# Tracing side-chain swaps in a minibinder against ribosomal protein uL18

The surface this binder covered was the face of a small sheet and its adjoining loops on bacterial uL18, a protein of the large ribosomal subunit. Exposed tyrosines lay in the middle, with charged side chains around the rim.

Target: MNKNQHKSNKRSRRRAQIRRSVVGGPERPRLAVYKSLNHIYAQVIDDLAGKTLLAASTRDKDLGADKTGNVAAAAAVGKRLADKAKAAGVSKVVFDRSGFRYHGRIKALADAARKGGLDF

Starting binder: QEDRYDSLEDLEELKFIMKRNLRVLRRQAKNPAGEKTRKYYEEDFRELRARYLAALAAEEAAQ

Predicted complex (target, then binder):
Amino acid sequence: MNKNQHKSNKRSRRRAQIRRSVVGGPERPRLAVYKSLNHIYAQVIDDLAGKTLLAASTRDKDLGADKTGNVAAAAAVGKRLADKAKAAGVSKVVFDRSGFRYHGRIKALADAARKGGLDF
Amino acid sequence: QEDRYDSLEDLEELKFIMKRNLRVLRRQAKNPAGEKTRKYYEEDFRELRARYLAALAAEEAAQ
């Protein structure tokens, strides 16, 4: 068995394990998303400081969404988060899907946040 | 396309989503980001858990 192949497989597994625990810092805080049956939440977190810098969610009454559990509401959350990030001088984040698949509400939130100027 | 929770009556998919949500709850507990956000996550997790238990009961009754 080839040493290089074994070594390559070990590095690949280590990268996968590191990515399971996404960590944000002051220069690239973590954009953490969480979806429930009827809501979606986004936070921009400095994990090193233990502090949430920004947040937006379908729990925000002034979001203007009729329904909270759909793709349109998720996009509105993403846009609001990007607007808050711009006002706070946050431009680069590391995206944490929290293990959810990248489609539906998660994708809509992420696409809107990127369109609003967040780099990730 | 909406990813509505219509497929959440699949017990394995419900278990998968519950594991992800529990991981988020544990991480939120270690990061004191805000009591309000933590309470919302906990409320939503209770709803998800209730859906799972209802689906489990329905599956058992159908057998």

The 63-residue binder laid two helices, joined by a loop, across this face. All structures and outcomes were computed, and none was confirmed by experiment. Each step was compared with the baseline, the best design up to that point.

## Step 1: E13Q and E47L

Binder Glu13 grazed target Arg101, while Glu47 lay against target Leu37 and hydrogen-bonded to Asn38. Should the binder carry E13Q and E47L, the prediction ran, its affinity would fall sharply. No reliable complex emerged, and both were dropped. Losing negative charge near a basic target may have hurt, but neither swap was tested alone.

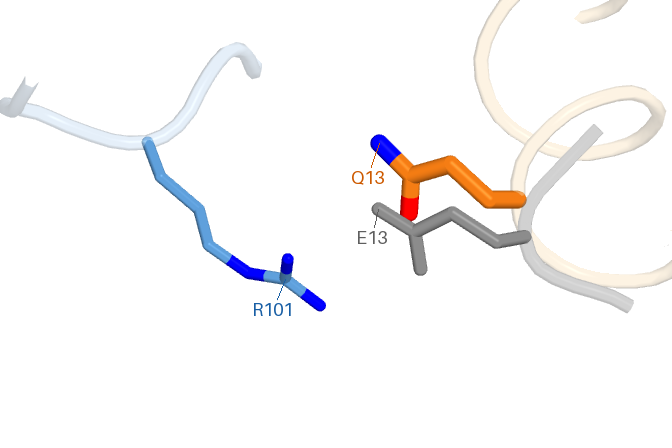
E13Q near target Arg101, overlaid on the earlier pose, with the old side chain gray, the new one orange and the target blue. Here and below, any dashes link polar atoms that lie close in one sampled model; the description keeps to bonds found in a majority of the models.

## Step 2: N21A

Binder Asn21, in the first helix, rested on target Tyr34. Introduced into the baseline, N21A produced a predicted gain in binding and was kept. Ala21 still touched Tyr34, and binder Phe16 picked up target Arg101. A small, helix-favoring methyl group probably suited the ring better than a polar amide.

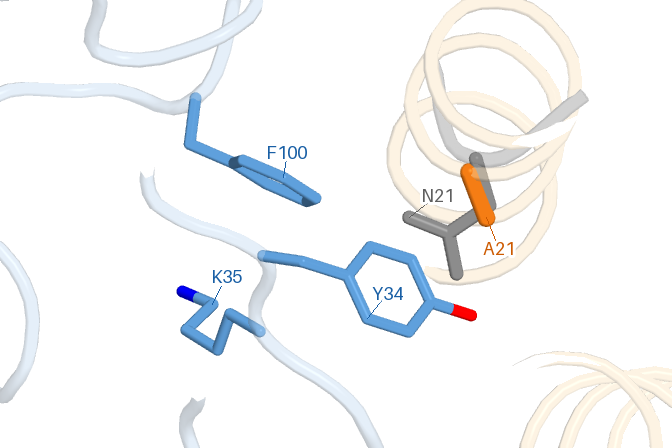
N21A beside target Tyr34, Lys35 and Phe100.

## Step 3: Y41R and D44P

In the second helix, binder Tyr41 packed against target Tyr34 and Tyr41 and hydrogen-bonded to Gln43. Binder Asp44 hydrogen-bonded to target Ser36 and Tyr41 and formed a salt bridge with Arg59. Checked in silico, Y41R with D44P looked like a major downgrade and was discarded. The binder found no dependable placement. Proline could have broken the helix and its polar links, while arginine put charge into an aromatic patch.

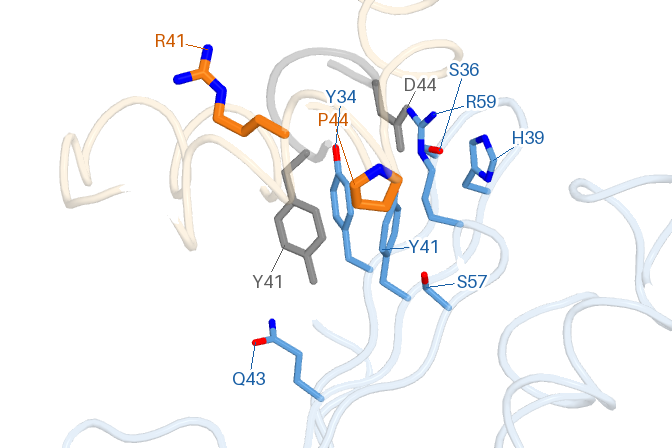
Y41R and D44P overlaid on the earlier pose, near target Tyr34, Ser36, Tyr41 and Arg59.

## Step 4: Y40R

Binder Tyr40 leaned on target Tyr41 and Arg59. The model said Y40R greatly weakened the interface, so tyrosine stayed. The complex could not be placed with confidence, plausibly because a positive charge now faced Arg59 where a ring had fitted.

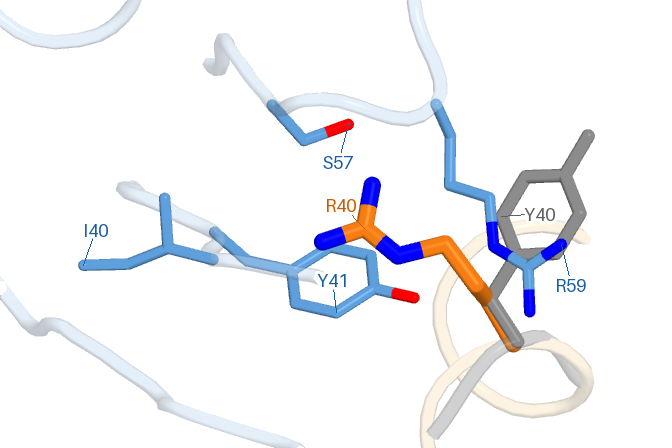
Y40R overlaid on the earlier pose, near target Tyr41 and Arg59.

## Step 5: Y41W

Y41W enlarged the binder ring that met target Tyr34, Tyr41 and Gln43. With it, the binder was expected to bind less tightly, and the swap was rejected. Trp41 touched the same residues but lost the Gln43 hydrogen bond, and binder Arg20 lost its bond to the backbone of target Gly99. The bulkier ring may have nudged the helices out of position.

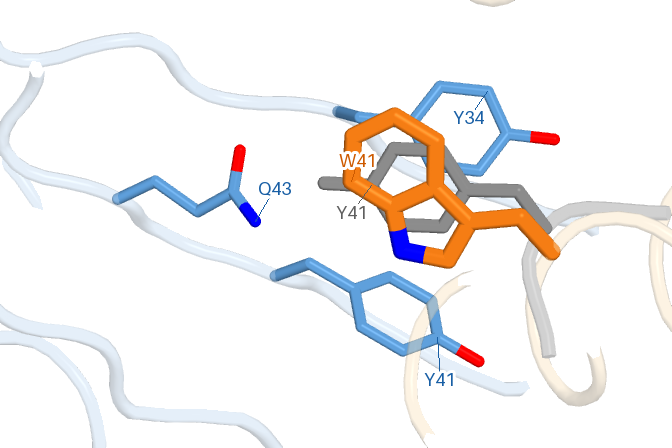
Y41W among target Tyr34, Tyr41 and Gln43.

## Step 6: Y5F

Binder Tyr5, early in the first helix, lay along target Lys35, Ser36 and Leu37. The computed consequence of Y5F for complex formation was no real difference, and the baseline stood. Phe5 traded Leu37 for Phe100 and Arg105, while binder Leu8 reached Leu37, suggesting that the hydroxyl was dispensable.

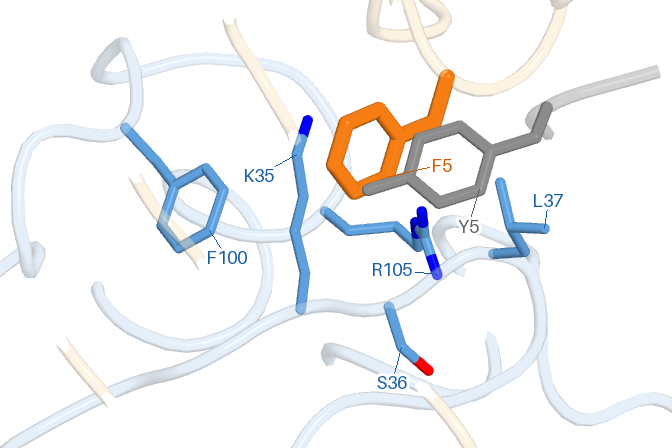
Y5F near target Lys35, Ser36, Leu37, Phe100 and Arg105.

## Step 7: A29P

Binder Ala29, in the connecting loop, had no lasting contact with the target. Should the binder carry A29P, its affinity was predicted to rise substantially, and this became the baseline. Pro29 nestled against target Ile45, Gly50, Lys51 and Thr52. Binder Asn31 gained a hydrogen bond to the Thr52 backbone and Thr37 reached target Gln43, although contacts with Arg101 disappeared. Proline likely stiffened the loop while supplying a nonpolar surface for this patch.

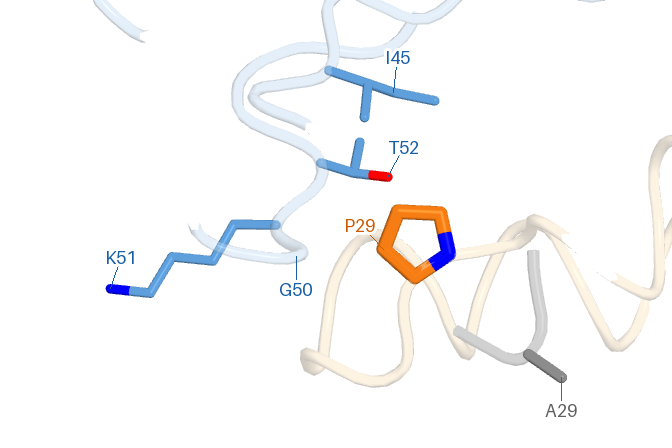
A29P against target Ile45, Gly50, Lys51 and Thr52, with the old binder overlaid on the new pose.

## Step 8: K30R

Binder Lys30, next along the loop, only brushed target Gly50. Introduced into the baseline, K30R produced no net change in predicted binding and was not retained. Arg30 kept the same charge and the same glancing contact, probably leaving little to gain or lose.

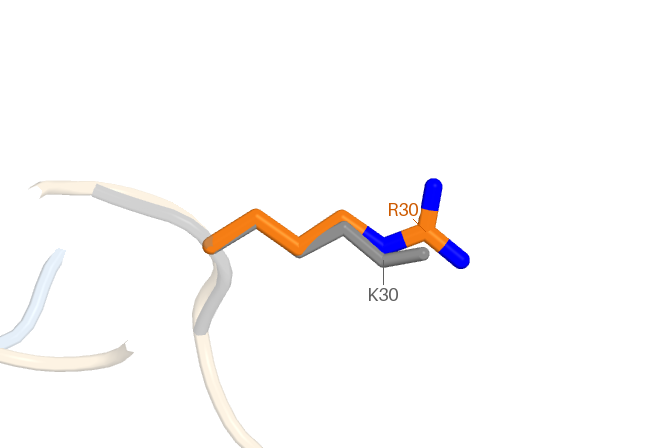
K30R, with no target residue close enough to be drawn.

## Step 9: Y41F

Y41F removed the hydroxyl from binder Tyr41, which hydrogen-bonded to target Gln43. Checked in silico, it looked like a wash, and the baseline was unchanged. Phe41 still packed against both target tyrosines and also touched Ser36. The Gln43 bond therefore seemed to matter little.

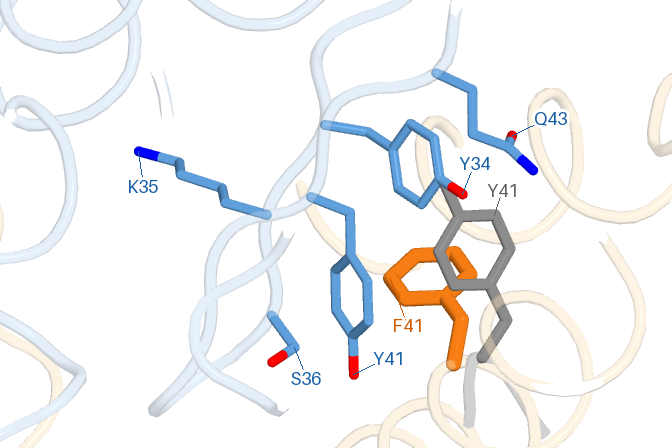
Y41F among target Tyr34, Ser36, Tyr41 and Gln43.

## Step 10: R20E

Binder Arg20 lay over target Gly99 and Phe100, hydrogen-bonding to the Gly99 backbone. The model said R20E left the interface about as strong, and it was set aside. Glu20 merely skimmed Ser98 and Gly99, while binder Arg23 met target Arg19. The contacts did not clearly explain why reversing the charge cost so little.

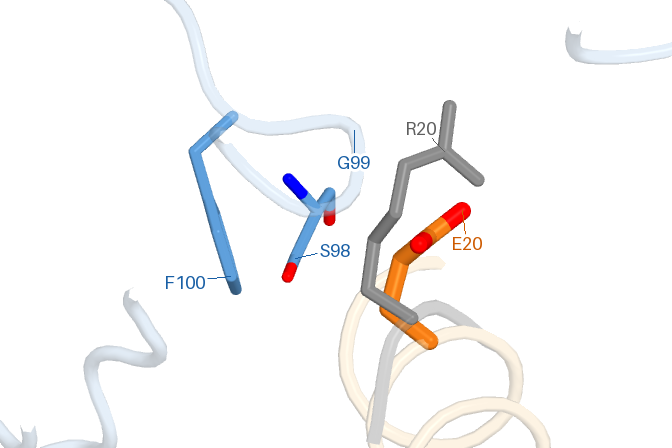
R20E beside target Ser98, Gly99 and Phe100.

## Step 11: Y41D

Y41D put a short acid in place of the binder ring lying against target Tyr34 and Tyr41. With it, the binder was expected to bind far less tightly, so it was abandoned. No trustworthy pose remained. Burying a carboxylate against aromatic rings probably cost it water without offering a compensating partner.

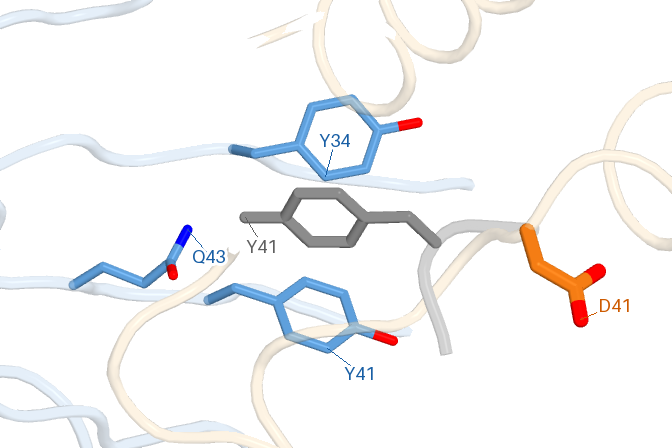
Y41D overlaid on the earlier pose, near target Tyr34, Tyr41 and Gln43.

## Step 12: E9D and Y41V

Binder Glu9 had no consistent target contact, while binder Tyr41 still met the target tyrosines and Gln43. The modelled consequence of E9D with Y41V was a gain in binding, and both were carried forward. Asp9 remained off the interface. Val41 gave up the Gln43 bond but kept both tyrosine contacts. A compact nonpolar group may have fitted better, though this step could not separate the swaps.

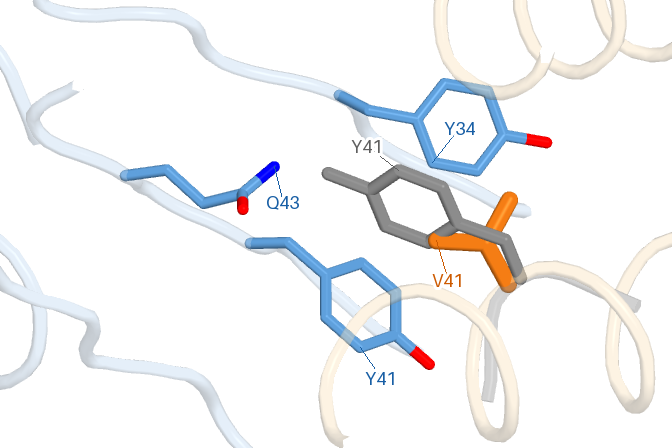
Y41V among target Tyr34, Tyr41 and Gln43.

## Step 13: Y40W and V41F

Binder Tyr40 touched target Tyr41 and Arg59, and Val41 touched both target tyrosines. Should the binder carry Y40W and V41F, its computed affinity would drop steeply, so neither was kept. Trp40 spread onto target Ala55, Ala56 and Ser57, and Phe41 held valine's partners. However, binder Phe16 left target Phe100, and the backbone of binder Ile17 lost its hydrogen bond to Tyr34. The added bulk may have pried the first helix away.

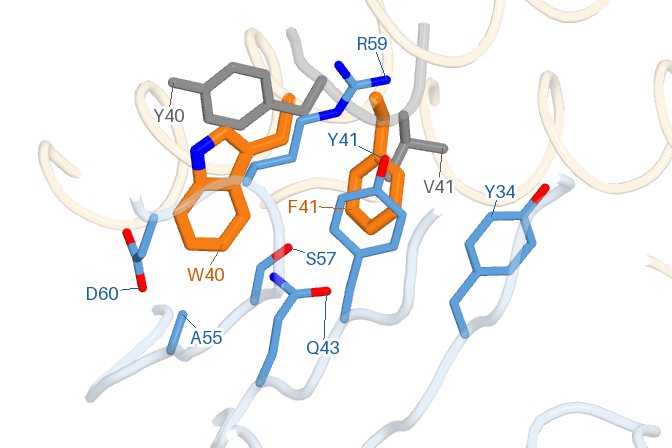
Y40W and V41F near target Tyr34, Tyr41, Ala55, Ser57 and Arg59.

## Step 14: L25I and N31D

Binder Leu25 made no persistent target contact, while Asn31 touched target Lys51 and hydrogen-bonded to the Thr52 backbone. Introduced into the baseline, L25I and N31D left predicted binding about level and were passed over. Ile25 stayed clear of the target. Asp31 left Lys51 and added a hydrogen bond to the Thr52 side chain, but binder Pro29 slipped off Thr52. Gains and losses may have cancelled.

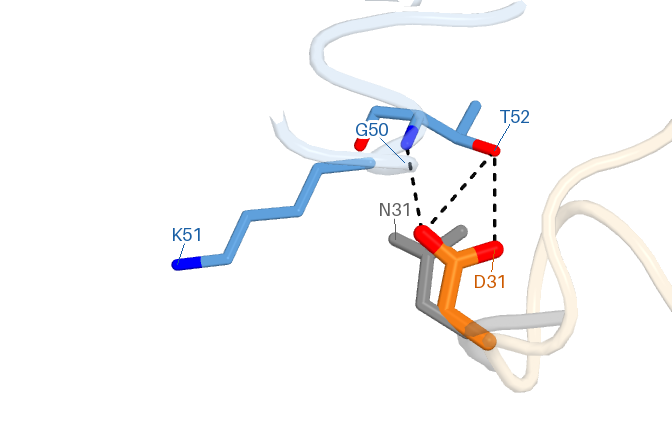
N31D beside target Gly50, Lys51 and Thr52.

## Step 15: V41F

Binder Val41 sat against target Tyr34 and Tyr41. Checked in silico, V41F alone looked like a downgrade, and valine stayed. Phe41 kept those partners, but the Phe16 and Ile17 contacts vanished as in step 13. This supported valine as the useful swap in step 12, and suggested that Trp40 had deepened the loss in step 13.

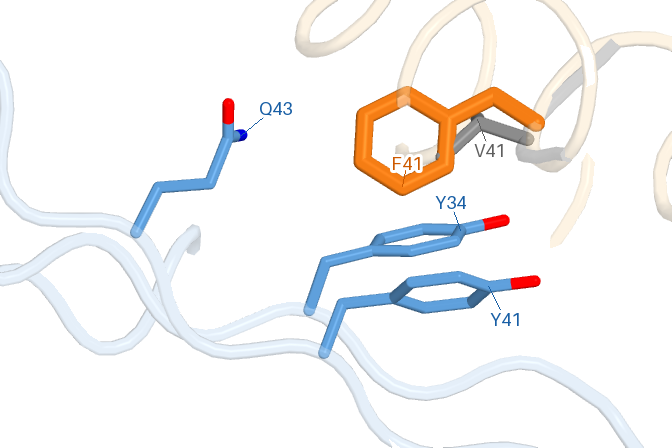
V41F among target Tyr34, Tyr41 and Gln43.

## Step 16: T37I

Binder Thr37, in the second helix, rested against target Gln43. The model said T37I neither strengthened nor weakened the interface appreciably, and it was not adopted. Ile37 kept Gln43 and reached Ala55, but extra nonpolar contact there apparently added little.

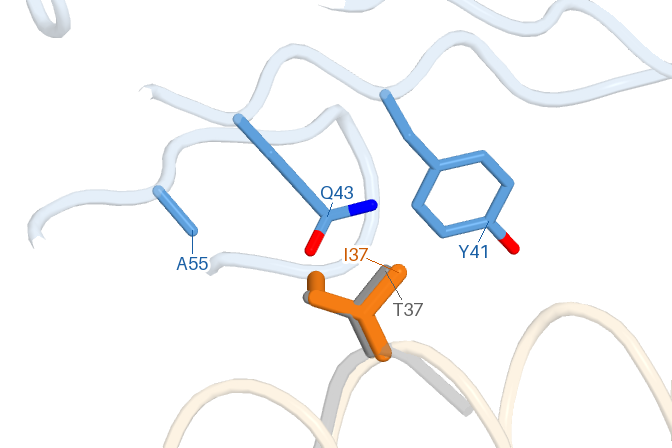
T37I near target Tyr41, Gln43 and Ala55.

## What the target wanted

The best design came from step 12 and carried E9D, N21A, A29P and Y41V. Its predicted interface was confident and far better than the starting one.

Final binder: QEDRYDSLDDLEELKFIMKRALRVLRRQPKNPAGEKTRKYVEEDFRELRARYLAALAAEEAAQ

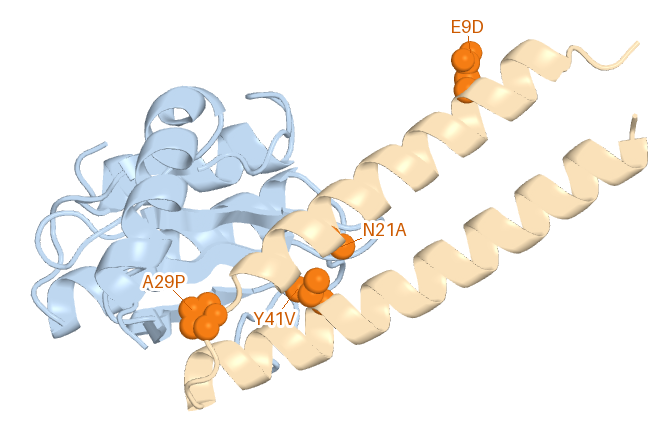
The final complex, with the target pale blue, the binder pale orange and the changed side chains as orange spheres.

The predictions favored compact nonpolar side chains on the target's tyrosines: alanine at binder position 21 against Tyr34, and valine at 41 against Tyr34 and Tyr41. They strongly favored proline at 29, against target Ile45 and Gly50 through Thr52, and supported keeping tyrosine at 40 beside target Arg59.

Charged anchors persisted around this core. Binder Arg27 paired with target Asp47 and Asp96, and binder Glu43 and Asp44 with target Arg59, though none was tested alone. Binder positions 5, 20, 25, 30, 31 and 37 tolerated the swaps tried.

The predictions argued against charge or added bulk at binder positions 40 and 41, and, less certainly, against proline at 44 or removing the acids at 13 and 47 together. Extra contacts did not reliably help when others were lost elsewhere.